Substitutions in a minibinder against CD209 antigen-like protein E

The target was CD209 antigen-like protein E from Percomorphaceae.

Target sequence: MSCYFKSTERKIWPESKADCQSRGANLVIINNKEEQEFIELNMRGESWIGLTASYKSKTGEHEWEWMDGSPLTEAFWAPGQQDPVHGFSAVCCEIKGKWTRSQSSISKTWICEKLFLTDDIRKIKISE

Starting minibinder, 63 residues: MKLDFKEFEFPDEEAAKFTKKQYESGEEVAARDSNGNKPTFSEQPIEFYKDSDGKFKARKINR

In silico complex, binder last:
């Protein structure tokens, strides 16, 4: 089960990340189409998400990485936005919900997610 | 299973308390079952309560 909450304030990406973490959450991680569609329907507006470009010293390149350190898998980029570009190291959902790379110094609303351990993770049988 | 958009059940007390805290701060809040079998309840205003079976829930208030 995940709880999602969208800010009423606007902050730059690093401050948005810090706010989520101060509440025991992270900037939202979008791993599949069902989650992306849920965000599009329920969290309207241009908002920071938990995807950032990290420099990888082993490869010498910037790579997209989620807040939990997992690599990018299924993606929902707006056209032409999928490559990391110098100076555009943060990612937001635009109003229509697709992902746009942006400067981390721009103030936007943000979406936090907290995952609660459920039957999916522990496989606890709930039927008798 | 019947979908009931009036009511959402939390997996435990921690999930309910956390969600309630964010709702009370005035932010937009939604919850989603990772299995996709339980409805998302996002209507406002919302009441958080514990039922007679000890389950932690939220429901829409018609006010």
């Amino acid at each position: 089960m995940s709880c999602y909450f969208k800010s009423t304030e606007r902050k730059i990406w690093p401050e948005s990340k810090a706010d989520c973490q101060s509440r025991g959450a992270n900037l939202v991680i979008i791993n599949n189409k069902e989650e992306q569609e849920f965000i599009e329907l329920n969290m309207r507006g241009e908002s920071w998400i938990g995807l950032t470009a990290s420099y990888k010293s082993k490869t010498g390149e910037h790579e997209w990485e989620w807040m939990d350190g997992s690599p990018l898998t299924e993606a929902f980029w707006a056209p032409g936005q999928q490559d990391p570009v110098h100076g555009f190291s943060a990612v937001c959902c635009e109003i229509k919900g697709k992902w746009t790379r942006s400067q981390s110094s721009i103030s936007k609303t943000w979406i936090c997610e907290k995952l609660f351990l459920t039957d999916d993770i522990r496989k606890i049988k709930i039927s008798e | 299973m019947k979908l009931d958009f009036k009511e959402f059940e939390f997996p435990d007390e921690e999930a309910a308390k956390f969600t309630k805290k964010q709702y009370e701060s005035g932010e937009e809040v939604a919850a989603r079952d990772s299995n996709g079998n339980k409805p998302t309840f996002s209507e406002q205003p919302i009441e958080f309560y514990k039922d007679s079976d000890g389950k932690f829930k939220a429901r829409k208030i018609n006010r």

All structures and binding outcomes reported here were predicted by computation, and none was measured.

Round 1 combined P11N, A15G and E27L in the binder, and predicted binding was greatly reduced. In the starting design, loop residue P11 lay against target M1, A15 in the first helix touched target F116, and loop residue E27 contacted target S7 and formed a salt bridge with target R23. The variant could not be placed reliably, so its contacts were unknown. Glycine tends to destabilize a helix and removing proline loosens a loop, but no single cause could be assigned. The starting design remained the incumbent, the best design so far.

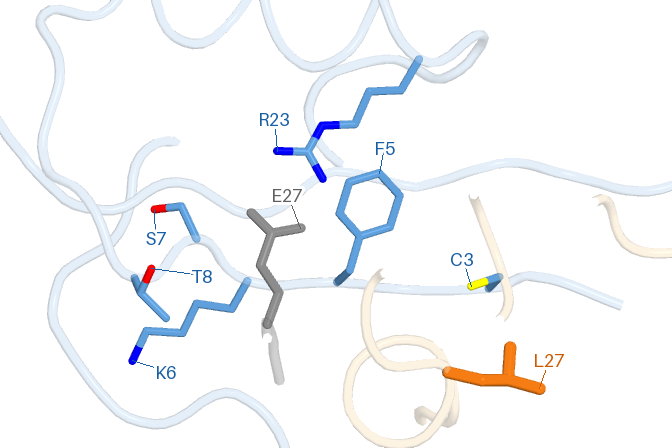
E27L near target S7 and R23, with the variant laid onto the earlier design's pose, the old side chain in gray, the new one in orange and target residues in blue. The close-ups each come from a single predicted structure, whose polar contacts are dashed; the description keeps to bonds found in a majority of the models.

Round 2 tested Q22W, which made the design less likely to bind, by the model. From the first helix, Q22 had rested on target F5 and hydrogen-bonded to target R23. The tryptophan variant had no dependable pose, but its large ring system may have been too bulky for this site. It was discarded.

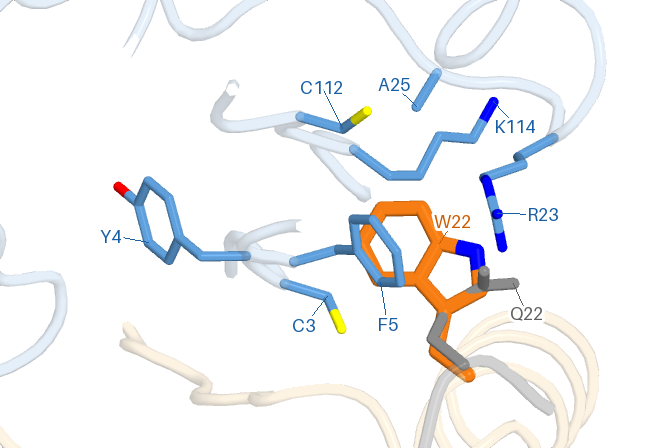
Q22W with target F5 and R23.

In round 3, F18L and E28S together reduced predicted binding sharply. F18 had reached from the first helix into a largely nonpolar patch formed by target C3, F5, K114 and F116. E28, in the second strand, had paired with the backbone of target K6 and lain alongside that residue. The variant's position on the target was uncertain. Because serine can make the same backbone bonds, losing the aromatic ring was a plausible cause, though the effects were not separated. Neither substitution was kept.

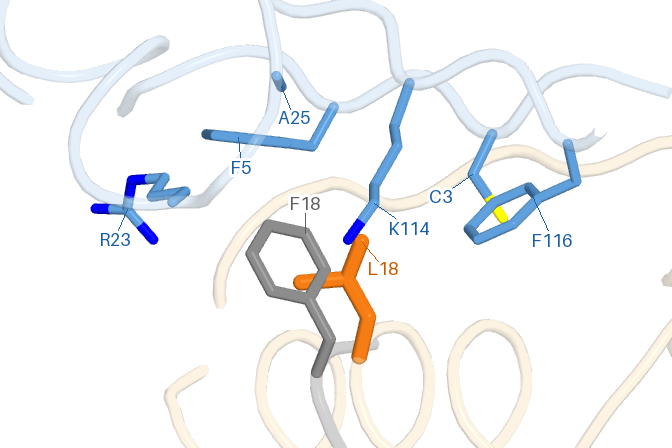
F18L among target C3, F5, K114 and F116.

Round 4 introduced T40N, and the design became much more likely to bind, by the model. T40, in a binder loop, had no persistent contact with the target, whereas N40 hydrogen-bonded to target N42. Asparagine extends slightly farther than threonine, and its amide can both donate and accept hydrogen bonds, which probably suited this polar partner. Binder A15 and D33 also gained contact with target M1, suggesting a closer fit overall. This variant became the incumbent.

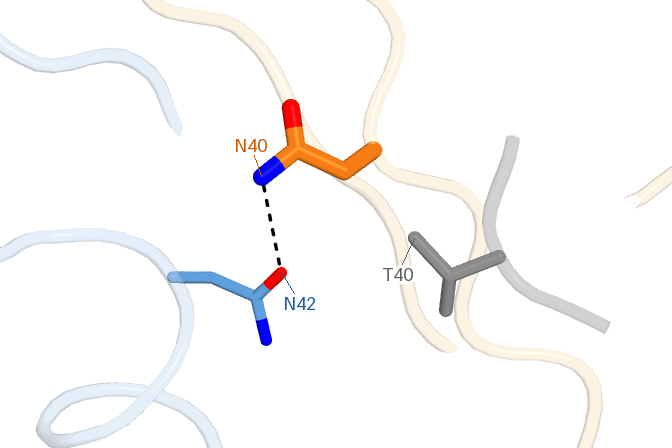
T40N beside target N42, with the old binder laid onto the new pose.

Q22L and K38E followed in round 5 and improved predicted binding. L22 stayed on target F5 but gave up the hydrogen bond to target R23. Binder loop residue 38 stayed against target F38 while losing its salt bridge with target E34. Elsewhere, binder A31 gained contact with target M1, while binder T19 left target C3, binder E27 left target S7, and binder R32 lost a hydrogen bond to target Y4. Leucine is a natural nonpolar partner for a phenylalanine ring, which may have outweighed these losses, but neither substitution was tested alone. Both were carried forward.

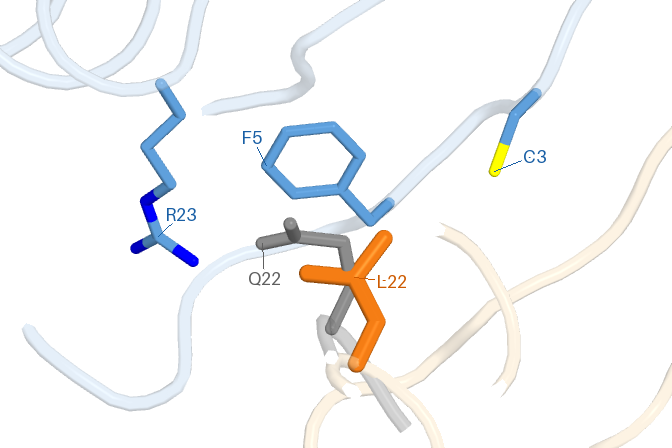
Q22L with target C3, F5 and R23.

Round 6 tested N35E and left predicted binding essentially unchanged. Neither side chain at this binder loop position engaged the target consistently, so the added charge apparently had no lasting partner. The incumbent was retained.

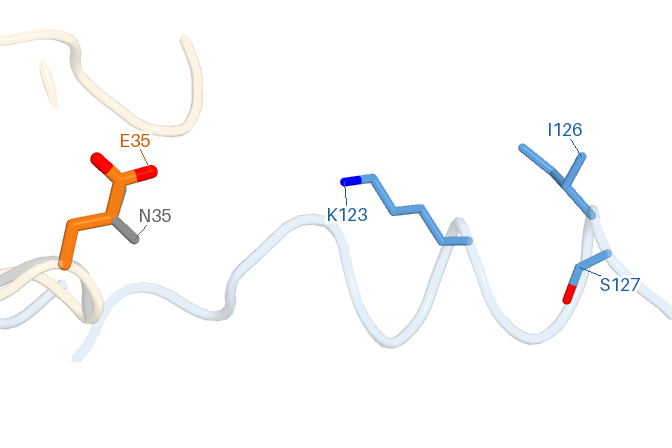
N35E and target K123, I126 and S127.

With E14A in round 7, the design was about as likely to bind as the incumbent, by the model. E14 in the first helix had lain against target F116, which alanine only grazed. That contact therefore seemed to contribute little, and the substitution was not adopted.

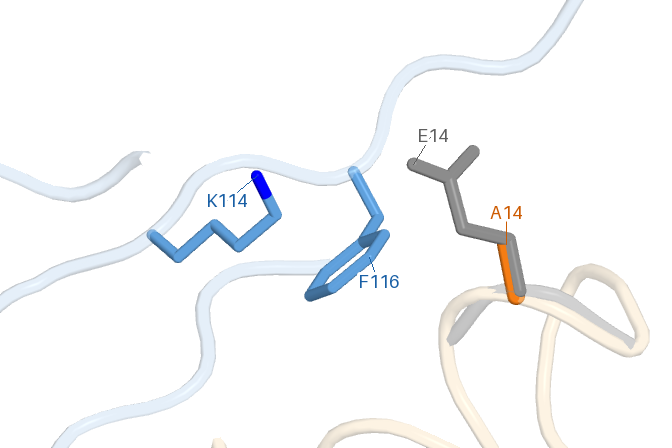
E14A near target K114 and F116.

Round 8 paired P11L with R32N, and predicted binding fell steeply. Binder P11 had contacted target M1 and T118, whereas L11 lay against target F116 and L117. In the second strand, R32 had paired with the backbone of target S2 and stretched across target Y4, E35 and F38. Asparagine preserved the pairing and added hydrogen bonds to the target S2 backbone and to Y4, but no longer covered that surface. Binder A31 and D33 lost target M1, although binder T19 regained target C3. The new bonds probably could not compensate for the loss of the long arginine side chain, the rigid proline or both. The pair was dropped.

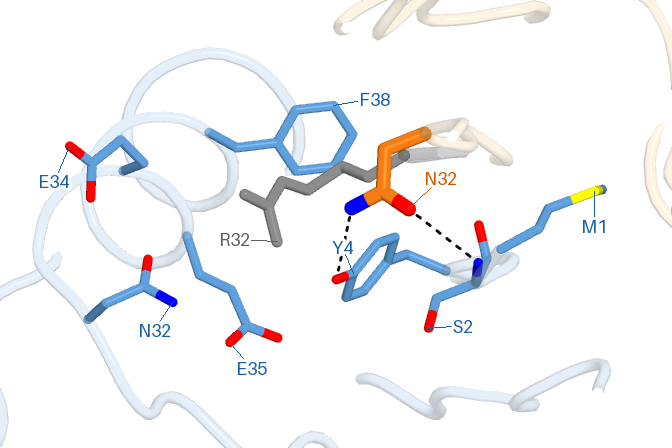
R32N with target S2, Y4, E35 and F38.

In round 9, L3S and E27L made the design more likely to bind, by the model. L3, in a loop near the binder's N terminus, had no sustained target contact, and S3 only brushed target L41 and N42. L27 gave up the salt bridge with target R23 for marginal contacts with target F5, K6, S7, T8 and R23. Binder T19 returned to target C3. These small changes did not clearly explain the gain. They did indicate that the salt bridge was dispensable here, and hinted that the round 1 loss came from P11N or A15G, although the background differed. The variant became the incumbent.

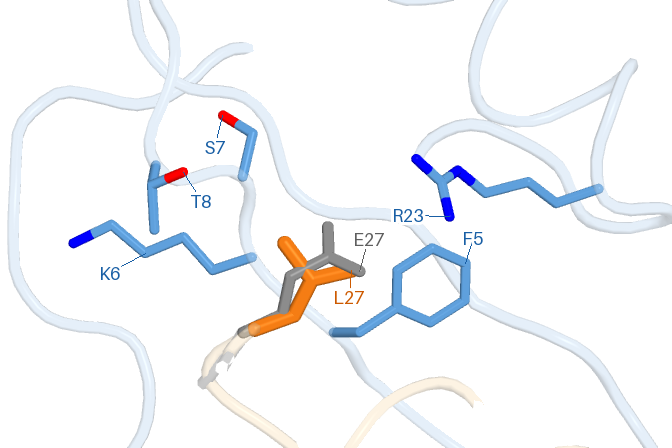
E27L beside target F5, K6, S7, T8 and R23.

Round 10 brought together S25E, E43G and R63Q, and predicted binding improved. S25 in the first helix had not engaged the target, but the longer, negatively charged E25 formed a salt bridge with target R23. Binder loop positions 43 and 63 had no regular target contact before or after. The salt bridge was the most visible explanation, although indirect effects of the other substitutions could not be excluded. All three were carried forward.

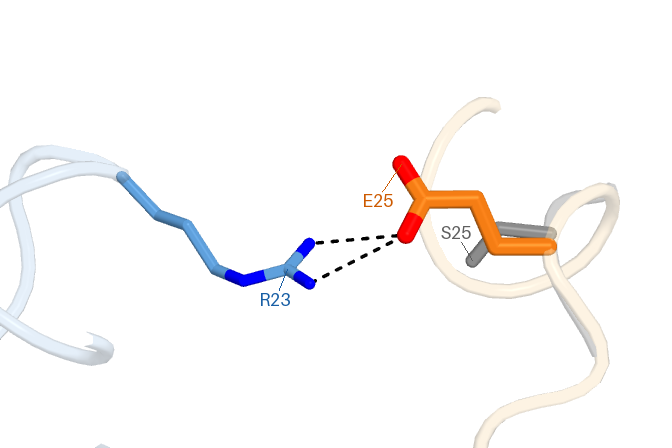
S25E and target R23.

Round 11 combined A15L with E28D, leaving the design far less likely to bind, by the model. Like alanine, L15 touched target M1 and F116. Like glutamate, D28 paired with the backbone of target K6, lay against that residue and formed a salt bridge with it. However, binder F10 and A31 both lost target M1. The larger leucine may have crowded the space between helix and target, displacing neighboring contacts. The incumbent stood.

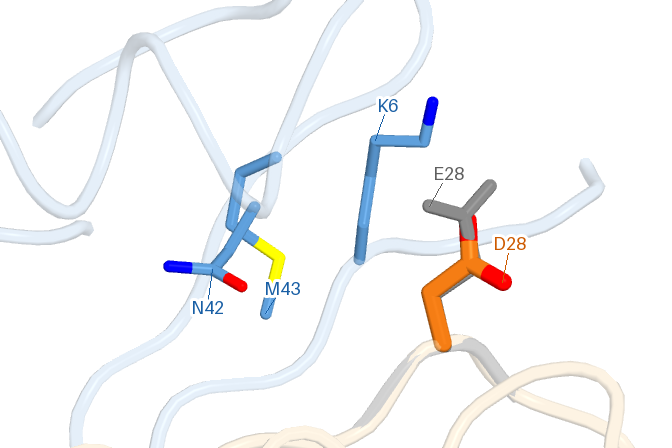
E28D with target K6, N42 and M43.

Round 12 tested E28D alone, and predicted binding was about the same as the incumbent's. Aspartate again preserved the backbone pairing, side-chain contact and salt bridge with target K6, so either acidic residue appeared adequate. This pointed to A15L as the main source of the loss in round 11. E28 was retained.

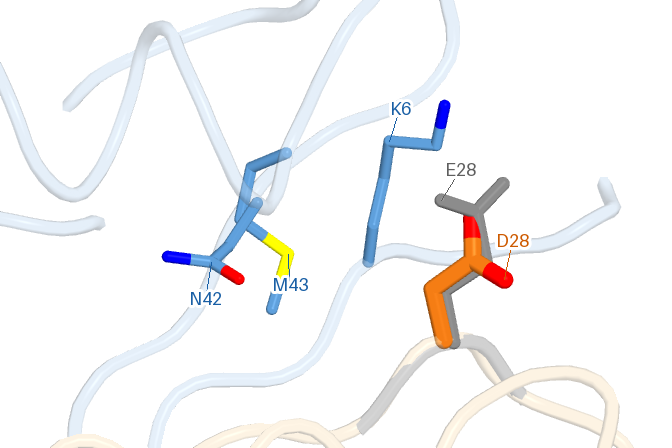
E28D as a single substitution, with target K6, N42 and M43.

E14Q, in round 13, produced no appreciable change in predicted binding. Glutamine exchanged the contact with target F116 for glancing ones with target F116 and R122, and binder D12 gained a salt bridge with target R122. Together with E14A, this suggested that position 14 needed neither its charge nor close contact with the target. The substitution was not kept.

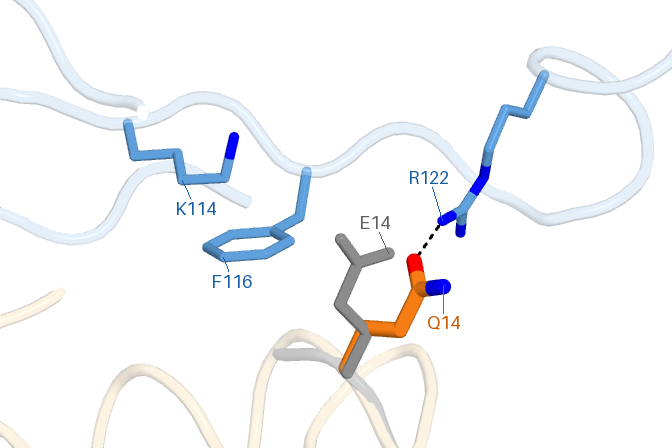
E14Q near target K114, F116 and R122.

In round 14, D33E and E38H reduced predicted binding substantially. Both binder loop positions kept their partners, with E33 against target M1 and H38 against target F38. Binder A15, however, lost target M1, and binder N40 no longer lay closely against target N42. The substitutions may have shifted the loop that carries N40, but the contacts did not reveal which was responsible. Both were discarded.

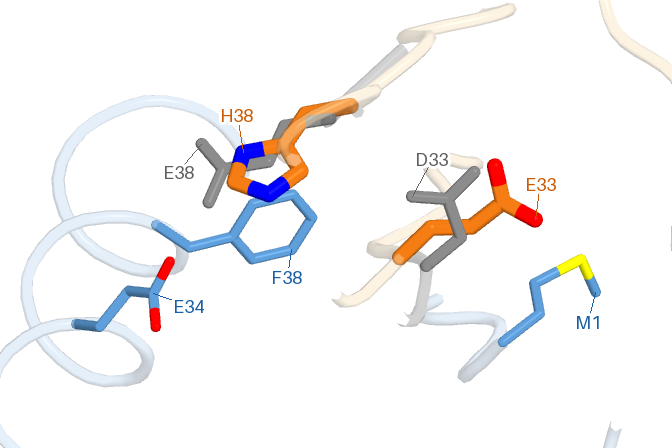
D33E and E38H with target M1, E34 and F38.

Round 15 introduced F10Y and L27R, and the model rated the design less likely to bind. Y10, in a binder loop, touched target M1 as phenylalanine had. R27 replaced the light contacts of leucine with a salt bridge to target E9, but also placed a positive charge near target R23. Binder T19 lost target C3, and binder A31 lost target M1. Repulsion between the arginines may have outweighed the new bridge, though the added tyrosine hydroxyl could also have contributed. The incumbent was unchanged.

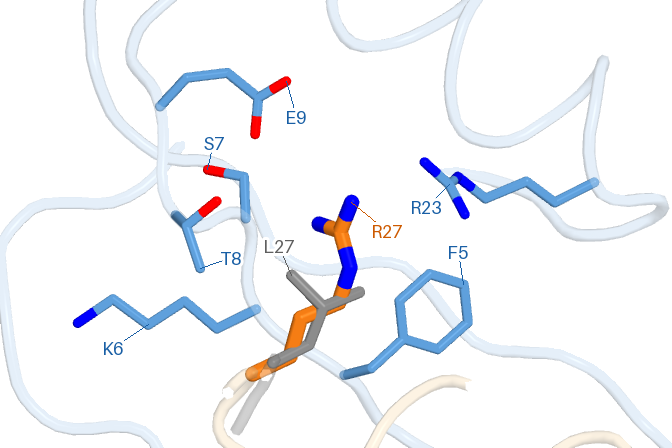
L27R with target E9 and R23.

A15Y and L22Y were tested in round 16, where predicted binding was strongly reduced. Y15 kept target M1 and F116, reached target S2 and C3, and hydrogen-bonded to the S2 backbone. Y22 touched target R23 as well as F5. Despite these additions, binder F10 and A31 lost target M1, as they had in the variant carrying A15L. Read alongside that variant and Q22W, the result suggested that this helix face had little room for larger side chains, although the share of each tyrosine was unknown. Neither was adopted.

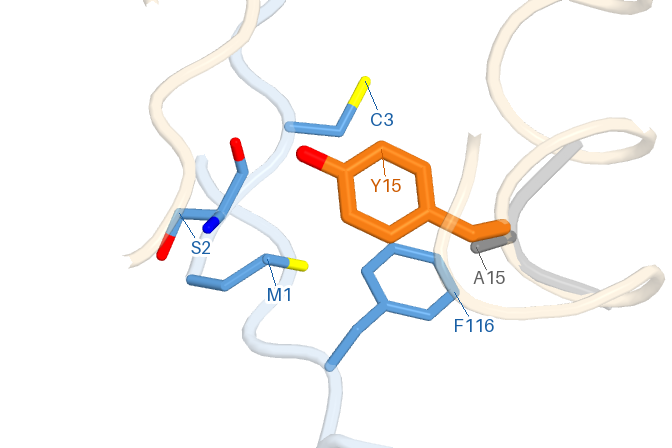
A15Y among target M1, S2, C3 and F116.

Round 17 tested F8R, and the design was much less likely to bind, by the model. F8 in the first strand had lain against target M1, whereas arginine found no stable partner on the target. Binder A15 and D33 also lost target M1, and binder N40 lost its hydrogen bond to target N42. The phenylalanine probably helped organize a nonpolar pocket around the methionine, a role for which a charged side chain is poorly suited. F8 was retained.

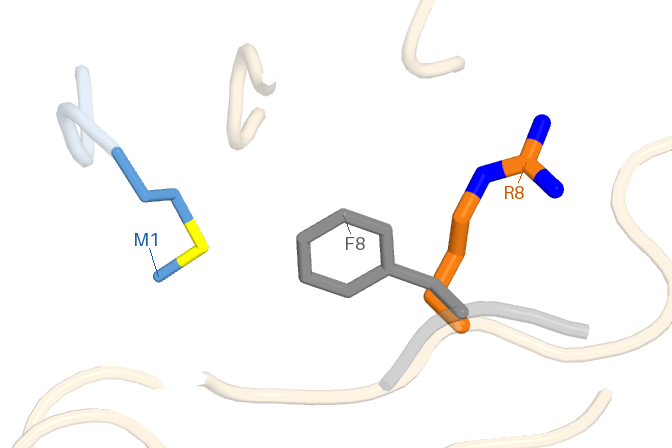
F8R and target M1.

Round 18 introduced A31L, with predicted binding effectively unchanged. From the second strand, L31 kept the contact with target M1 and added target C3, while binder A30 gained target N42. In exchange, binder A15 lost target M1, binder T19 lost target C3, and binder N40 lost its close packing with target N42. The extra bulk appeared to redistribute contacts without net benefit, and A31 was kept.

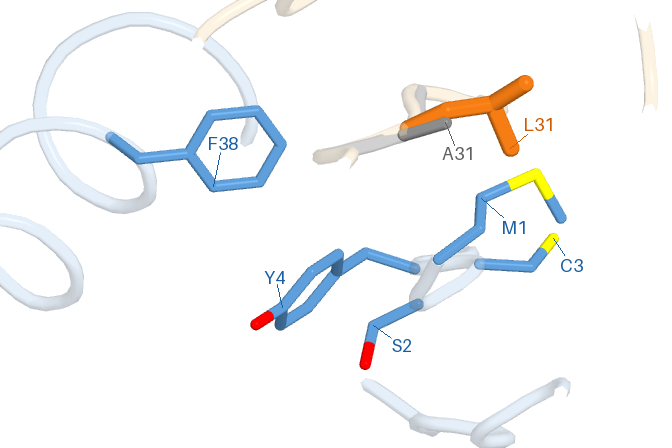
A31L near target M1 and C3.

The best design overall was the incumbent from round 10, carrying L3S, Q22L, S25E, E27L, K38E, T40N, E43G and R63Q. It was far more likely to bind than the starting design, by the model, and its interface was predicted with confidence.

Final sequence: MKSDFKEFEFPDEEAAKFTKKLYEEGLEVAARDSNGNEPNFSGQPIEFYKDSDGKFKARKINQ

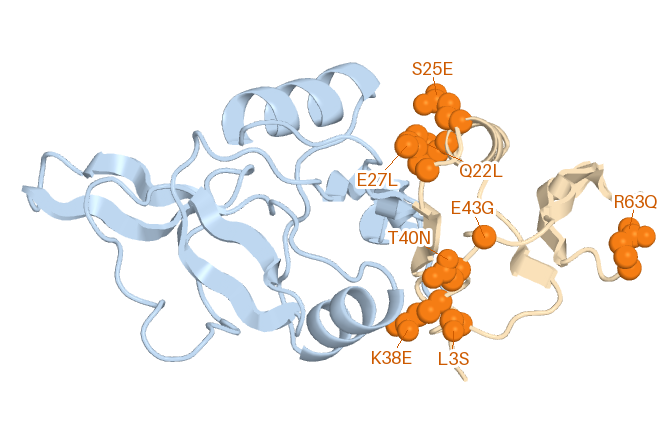
The whole final complex, with the target in pale blue, the binder in pale orange and side chains that differ from the start as orange spheres.

The predictions favored a binder that paired with the target's N-terminal strand and covered the nonpolar surface beside it. Binder E28, A30 and R32 made backbone hydrogen bonds to target K6, Y4 and S2, respectively. Binder F8, F10, P11, A15, A31 and D33 surrounded target M1, with the clearest side-chain evidence supporting phenylalanine at position 8. The first helix was best served by small A15 against target F116, aromatic F18 over target C3, F5, K114 and F116, and medium-sized, nonpolar L22 on target F5. The long R32 covered target Y4, E35 and F38. Support for F18, L22 and R32 came from combined substitutions and was less direct.

Around this core, the predictions favored asparagine at binder position 40 for target N42, the only gain traced to a single substitution, and were consistent with acidic residues at 25 and 28 for target R23 and K6. Binder positions 14 and 35 tolerated the replacements tried, and 31 accepted leucine. The predictions argued against arginine at 8, added bulk at 15 and large aromatic rings at 22. More tentatively, they disfavored a positive charge at 27, shorter side chains at 18 or 32, replacing P11, and combining D33E with E38H. Added contacts brought no predicted benefit when the fit around target M1 was loosened in exchange.